# Tuning a nanobody against a Clostridium thioredoxin

The starting design is a 117-residue nanobody (VHH) that sets its three CDR loops against helices, strands and loops of a Clostridium protein annotated as thiol-disulfide isomerase and thioredoxin. Nothing here is measured: structures and outcomes alike are computed predictions.

Target sequence: MVKLNSLQEIEEYIKSNDISFLYFGNETCGVCTALLPKIIEILKRYPNIKMAYIEIDDVKLAMERYSIFTIPVILLYVEGKETIREARFISVNDVEEKLKRISTIYK

Starting design: QVQLVESGGGLVQAGGSLRLSCAASGITLDRYVMAWYRQDPGKQRALVARILGRRLTNYDDSVKGRFTISRDNAKNTVHLQMNSLKPEDTAVYYCNAYDIIENENYWGQGTQVTVSS

Folding the sequences together gives this model.
Amino acid sequence: MVKLNSLQEIEEYIKSNDISFLYFGNETCGVCTALLPKIIEILKRYPNIKMAYIEIDDVKLAMERYSIFTIPVILLYVEGKETIREARFISVNDVEEKLKRISTIYK
Amino acid sequence: QVQLVESGGGLVQAGGSLRLSCAASGITLDRYVMAWYRQDPGKQRALVARILGRRLTNYDDSVKGRFTISRDNAKNTVHLQMNSLKPEDTAVYYCNAYDIIENENYWGQGTQVTVSS
């Protein structure tokens, strides 16, 4: 699992990958720590979707840059454009269904 | 209201080329997997090519190297460049938009491509 530690690293990750999956959370957030392992397991099934983790307290400028007002937040980028945003009541099943829809392009 | 309008079909000799166009309204293409499907008489529609964004593409094996799907962001259009056409490419071609977020499909009315020997 890739961890990104600055705005520059986040922007470069988005630019260098066709599809980027960004998980924003922190280690003291119970929802974030409970959800993250489930998301990691899902992303193993979608190797063309490049996952990265951001500890938001290490990159506080990301809150304004990416409009993050609560955690956890999932952002998915396709060719540098925000395509999916999940926040607040994140459903693991809904996330995976959307990843399946995107992955149709690779078959 | 989502609307897809195909154009560019017609009659062409084997070995020739056609360029199909699909004009989209009521959507922005960024969240849609855009595609061209073909339908032969009595059969289900079959995938020809897909595109997400500008460069993420997938093709049926029978058209690889001959057909190219592309999009024009300024005109909100998707194209299928069909080269080295063969009589077996004769079909009705449909534009499709698949909504990644809502899991919905939208279809155009189709355009006839006829390739004579």

Numbering runs sequentially along each chain, not by an antibody scheme. In CDR1, binder Asp30 forms a salt bridge with target Lys81. CDR2 lies across target Asp18, Ile19, Val78, Glu79, Thr104 and Ile105, while CDR3 meets the target helix bearing Lys98, Arg101 and Ile102. Each variant is built on, and compared with, the best design so far: the incumbent.

## p.Ile100Arg

Binder Ile100, in CDR3, rests against target Arg101 and Ile102, with a backbone hydrogen bond to the former. Would you expect p.Ile100Arg to destabilise the complex?

Prediction: Yes, the complex is likely much destabilised. No reliable pose emerges. Arginine probably fits a nonpolar contact poorly and brings positive charge near target Arg101.

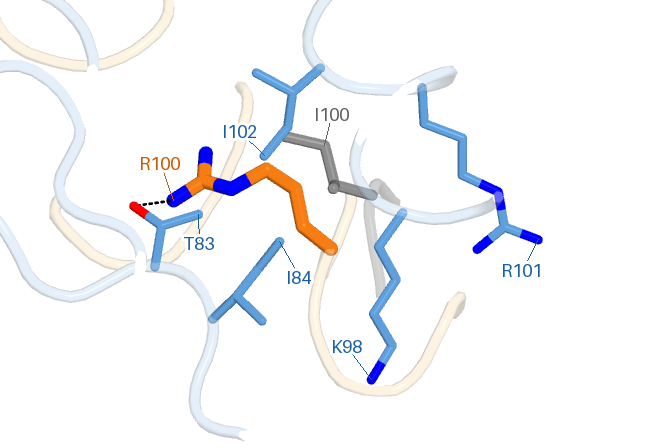
p.Ile100Arg, with the old side chain in gray, the new in orange, and target residues including Arg101 and Ile102 in blue. Throughout, dashed lines are the polar contacts of just the one model drawn; the text counts only contacts that most of the models share.

## p.Thr57Ile

Binder Thr57, in CDR2, only grazes target Ile105. Is p.Thr57Ile something you would regret ordering?

Prediction: Not really; modelled binding is about unchanged, and the incumbent stays. Isoleucine remains just as peripheral, which may explain this, although binder Leu56 gains contact with target Ile105 and Tyr106.

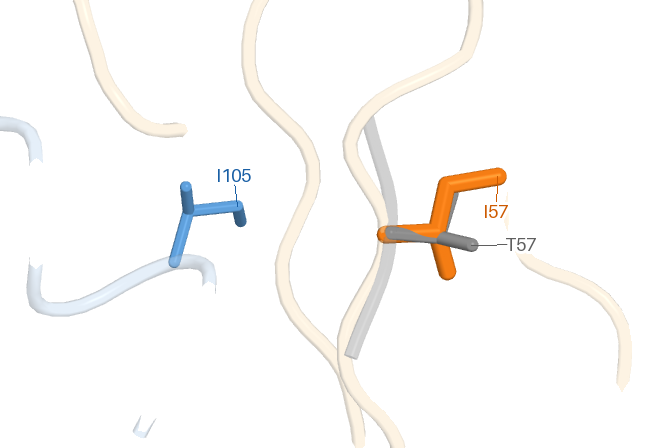
p.Thr57Ile beside target Ile105.

## p.Leu52Tyr

Binder Leu52, in CDR2, nestles against target Val78 and Ile105. Should p.Leu52Tyr go into the affinity-maturation round?

Prediction: No; it seems to undermine predicted binding severely. The binder cannot be placed with confidence, suggesting that this hydrophobic patch has too little room for an aromatic ring.

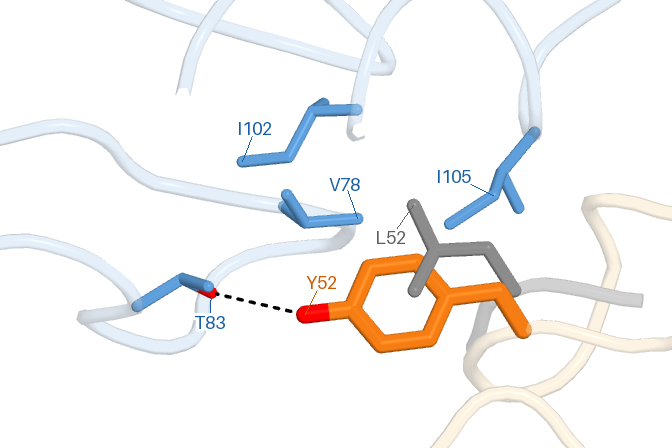
p.Leu52Tyr among target Val78, Thr83, Ile102 and Ile105.

## p.Leu56Phe

Binder Leu56, in CDR2, lies against target Asp18 and Ile19 and makes a backbone hydrogen bond to target Glu79. Does p.Leu56Phe reduce affinity for the target?

Prediction: Yes, it greatly reduces the expected affinity. No trustworthy pose results; the rigid ring may not fit where branched leucine does.

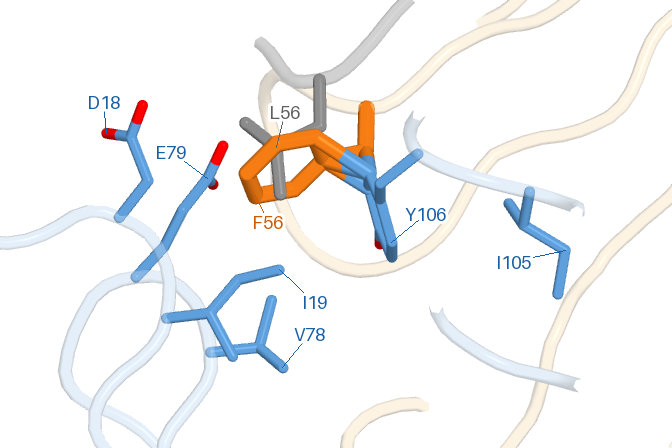
p.Leu56Phe with target residues including Asp18, Ile19 and Glu79.

## p.Arg31Asn

Binder Arg31, in CDR1, makes only glancing contact with target Thr83. How would you characterise the effect of p.Arg31Asn?

Prediction: Favourable: computed binding improves, and this variant becomes the incumbent. Asparagine merely brushes target Glu82 and Thr83, so the contacts do not explain the gain.

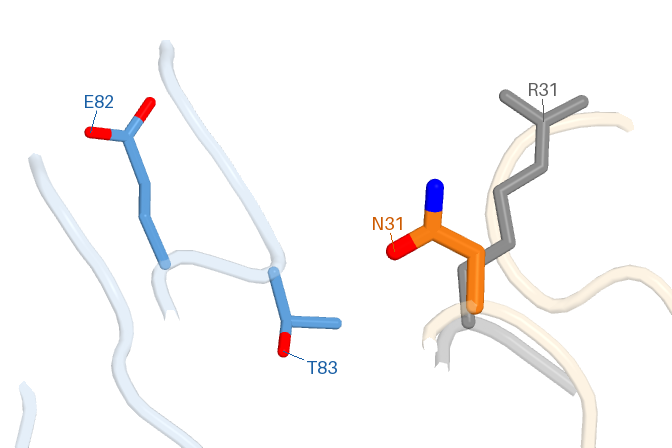
p.Arg31Asn beside target Glu82 and Thr83.

## p.Ile101Val

In the new incumbent, binder Ile101 of CDR3 makes a backbone hydrogen bond to target Arg101. Is p.Ile101Val deleterious to binding?

Prediction: No, it is modelled as about neutral, and it is not adopted. Valine keeps the backbone bond, so the extra carbon of isoleucine appears dispensable.

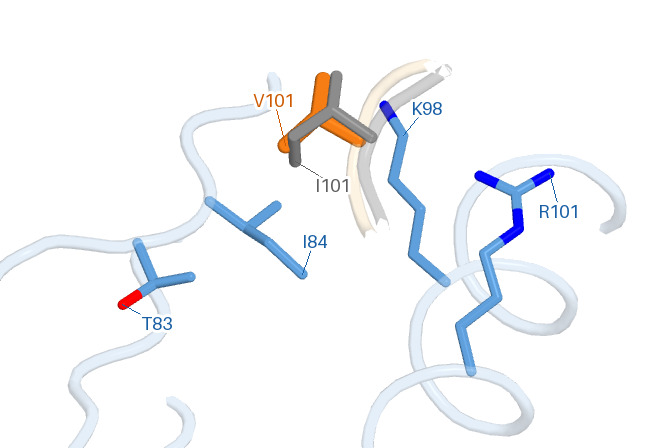
p.Ile101Val near target Thr83, Ile84, Lys98 and Arg101.

## p.Leu56Phe on the Asn31 design

Binder Leu56 now sits against target Asp18, Ile19 and Ile105. Would you expect p.Leu56Phe to destabilise this complex?

Prediction: Yes, a large loss of stability is expected. Again there is no dependable pose, so the CDR1 change apparently does nothing to accommodate the ring.

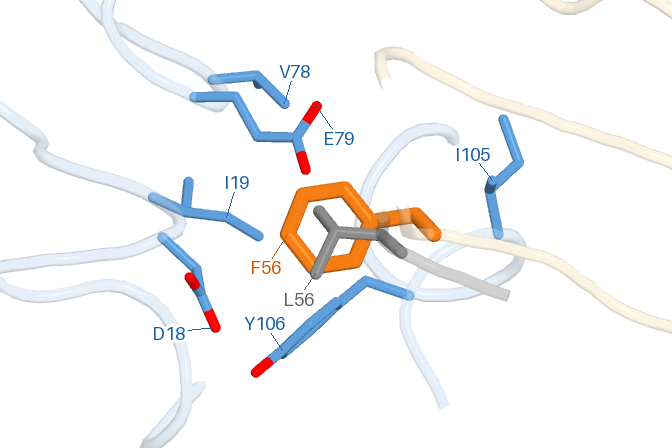
p.Leu56Phe with target residues including Asp18, Ile19 and Ile105.

## p.Gly53Arg

Binder Gly53, in CDR2, just reaches target Glu79. Would you regret ordering p.Gly53Arg?

Prediction: Probably; modelled binding gets far worse. Despite the nearby acid, no convincing pose appears. The loop may depend on glycine's small size or its unusual backbone freedom.

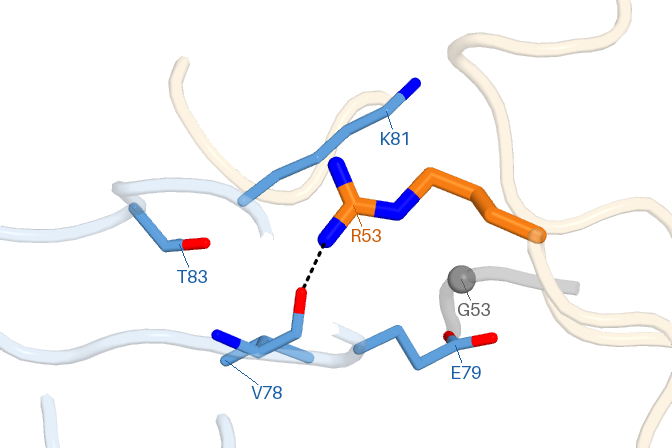
p.Gly53Arg near target Val78, Glu79, Lys81 and Thr83.

## p.Ile101Asp

The incumbent still has binder Ile101, with its backbone hydrogen bond to target Arg101. Does p.Ile101Asp belong in the affinity-maturation round?

Prediction: No; it seems to weaken computed binding drastically. The binder's placement becomes uncertain. Since valine is tolerated, the site probably prefers a nonpolar side chain, and stripping water from aspartate may cost more than nearby positive charges repay.

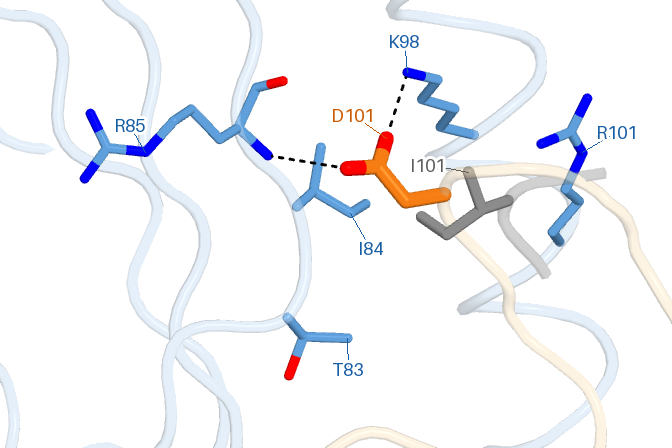
p.Ile101Asp with target residues including Ile84, Arg85, Lys98 and Arg101.

## p.Ile51Ser

Binder Ile51, in CDR2, has only marginal contact with target Ile105. Does p.Ile51Ser reduce the binder's affinity?

Prediction: Yes, predicted affinity falls sharply. No reliable pose remains, which so slight a contact cannot explain. This position usually faces the nanobody core, so serine may remove support from beneath CDR2.

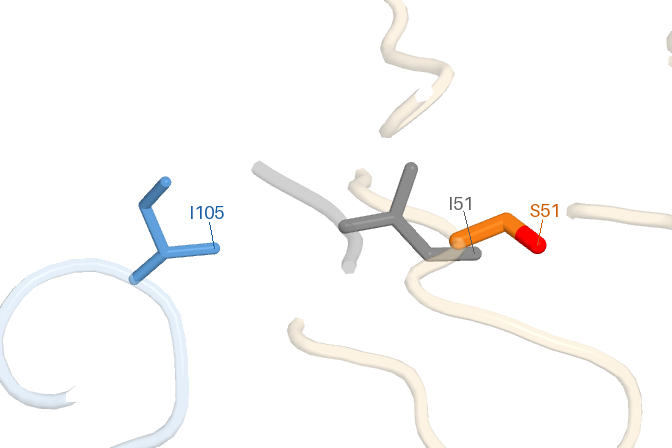
p.Ile51Ser beside target Ile105.

## p.Tyr98Trp

Binder Tyr98, in CDR3, leans on target Arg101. How would you characterise the effect of p.Tyr98Trp?

Prediction: Favourable: modelled binding improves, and Trp98 joins Asn31 in the incumbent. Tryptophan contacts both target Arg101 and Thr104, though binder Ile101 loses its backbone bond to target Arg101. The broader ring plausibly covers the helix better.

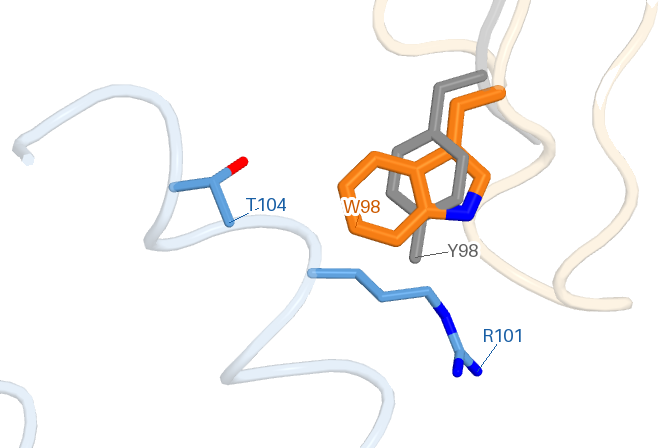
p.Tyr98Trp beside target Arg101 and Thr104.

## p.Gly53Arg with p.Leu56Phe

Binder Gly53 now skims target Val78 and Glu79, while binder Leu56 rests on target Asp18, Ile19 and Ile105. Are p.Gly53Arg and p.Leu56Phe together deleterious to binding?

Prediction: Yes, they are computed to be strongly deleterious. The arginine contacts target Glu79 and hydrogen-bonds to target Thr83, but presses against the like-charged target Lys81. The phenylalanine spreads over target Ile19, Val78, Glu79, Ile105 and Tyr106, while binder Trp98 loses target Thr104. The added bulk may shift the binder, though this variant cannot apportion blame.

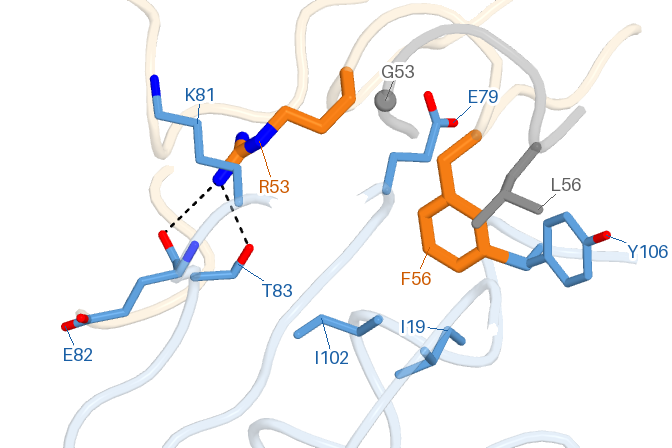
p.Gly53Arg and p.Leu56Phe with target residues including Ile19, Glu79, Lys81 and Tyr106.

## p.Arg54Glu with p.Ile101Val

Binder Arg54, in CDR2, makes a backbone hydrogen bond to target Glu79, and binder Ile101 now lies against target Ile84 and Lys98. Would you expect p.Arg54Glu with p.Ile101Val to destabilise the complex?

Prediction: No, the complex is predicted to be stabilised, and both changes enter the incumbent. Glutamate keeps the backbone bond, binder Leu56 regains its own to target Glu79, and valine only lightly touches target Thr83, Ile84, Lys98 and Arg101. Valine's earlier neutrality hints that the charge reversal helps, perhaps by suiting this lysine-bearing surface, but the background differs and neither change is isolated here.

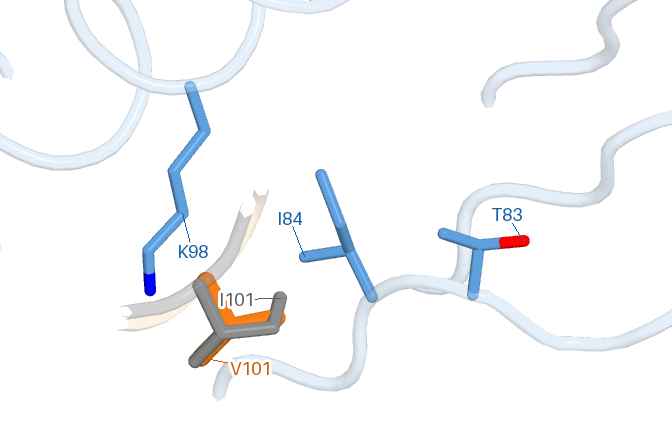
p.Ile101Val near target Thr83, Ile84 and Lys98.

## p.Gly53Arg on the Glu54 design

Binder Gly53, now next to a glutamate, still grazes target Val78 and Glu79. Is p.Gly53Arg an order you would regret here?

Prediction: Probably; expected binding gets much worse. Arginine meets target Val78, Glu79 and Lys81 and hydrogen-bonds to target Thr83. However, target Thr104 loses its hydrogen bond from binder Arg50 and its packing with binder Trp98, and binder Ile100 leaves target Ile84. Making room for arginine seems to disturb contacts elsewhere.

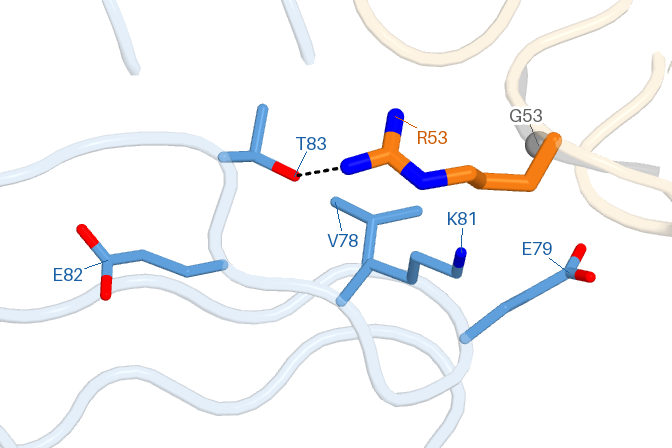
p.Gly53Arg with target residues including Val78, Glu79, Lys81 and Thr83.

## p.Leu56Phe on the Glu54 design

Binder Leu56 contacts target Asp18 and Ile19, with a backbone hydrogen bond to target Glu79. Should p.Leu56Phe go into affinity maturation on this background?

Prediction: No; it seems to undermine modelled binding badly. The ring touches target Asp18, Val78, Glu79 and Tyr106, but gives up target Ile19, and the backbone bond disappears. Binder Trp98 also loses target Thr104, again suggesting that bulk in CDR2 shifts the fit.

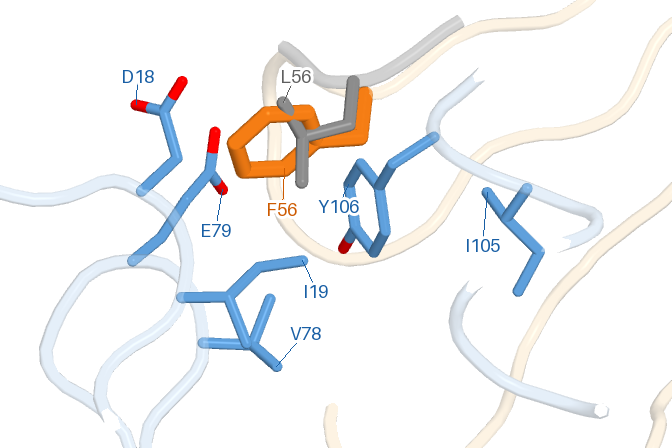
p.Leu56Phe with target residues including Asp18, Val78, Glu79 and Tyr106.

## p.Leu52Phe

Binder Leu52 remains tucked against target Val78 and Ile105. Does p.Leu52Phe reduce affinity for the target?

Prediction: Yes, it greatly reduces computed affinity. Phenylalanine keeps both contacts, but binder Leu56 trades target Asp18 and Ile19 for Glu79 and Tyr106, and binder Trp98 loses target Thor104. Since tyrosine also fares badly, ring bulk is a likelier cause than polarity.

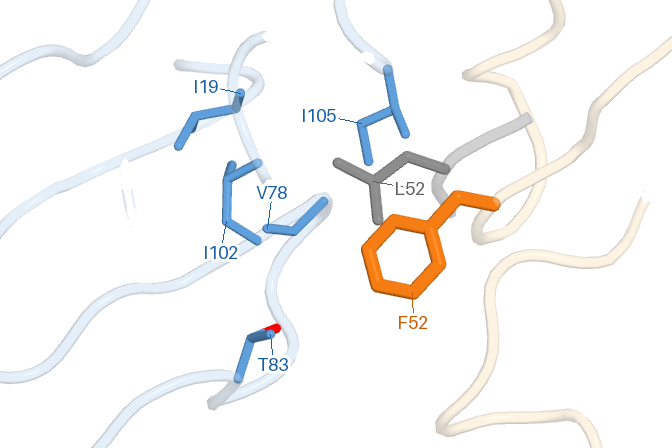
p.Leu52Phe with target residues including Ile19, Val78 and Ile105.

## The final design

The best design carries p.Arg31Asn, p.Arg54Glu, p.Tyr98Trp and p.Ile101Val. It is predicted to bind far better than the start, with a confidently modelled interface.

Final sequence: QVQLVESGGGLVQAGGSLRLSCAASGITLDNYVMAWYRQDPGKQRALVARILGERLTNYDDSVKGRFTISRDNAKNTVHLQMNSLKPEDTAVYYCNAWDIVENENYWGQGTQVTVSS

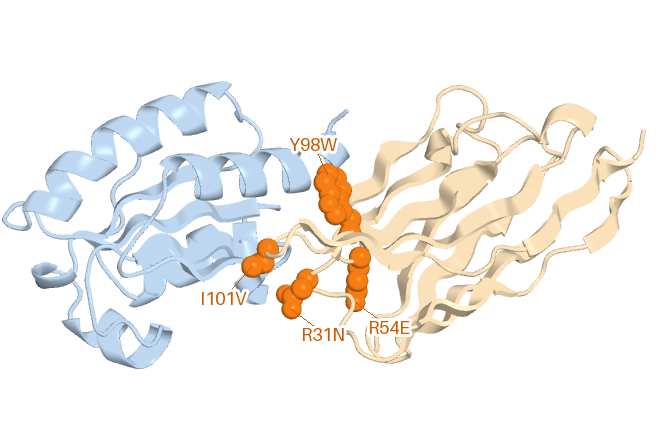
The whole final complex, with the target in pale blue, the binder in pale orange and side chains that differ from the start as orange spheres.

## What this target wants

The predictions favour a compact CDR2. Binder Leu52 covers target Val78 and Ile105, binder Leu56 covers target Asp18 and Ile19, and binder positions 54 to 56 hold target Glu79 through backbone hydrogen bonds. Binder Gly53 and Ile51 appear worth keeping despite their slight contacts.

Along the helix, the predictions favour broad, largely nonpolar surfaces: binder Trp98 over target Arg101 and Thor104, and binder Ile100 against target Ile84 and Ile102. Binder position 101 accepts valine or isoleucine, and asparagine is preferred to arginine at binder position 31. Two polar links persist untested: binder Asp30 to target Lys81, and binder Arg50 to the backbone of target Thr104.

In the binder, the predictions argue against aromatic rings at 52 or 56, arginine at 53 or 100, aspartate at 101 and serine at 51. Extra contacts at one position seem to offer little when they unsettle the rest of the interface.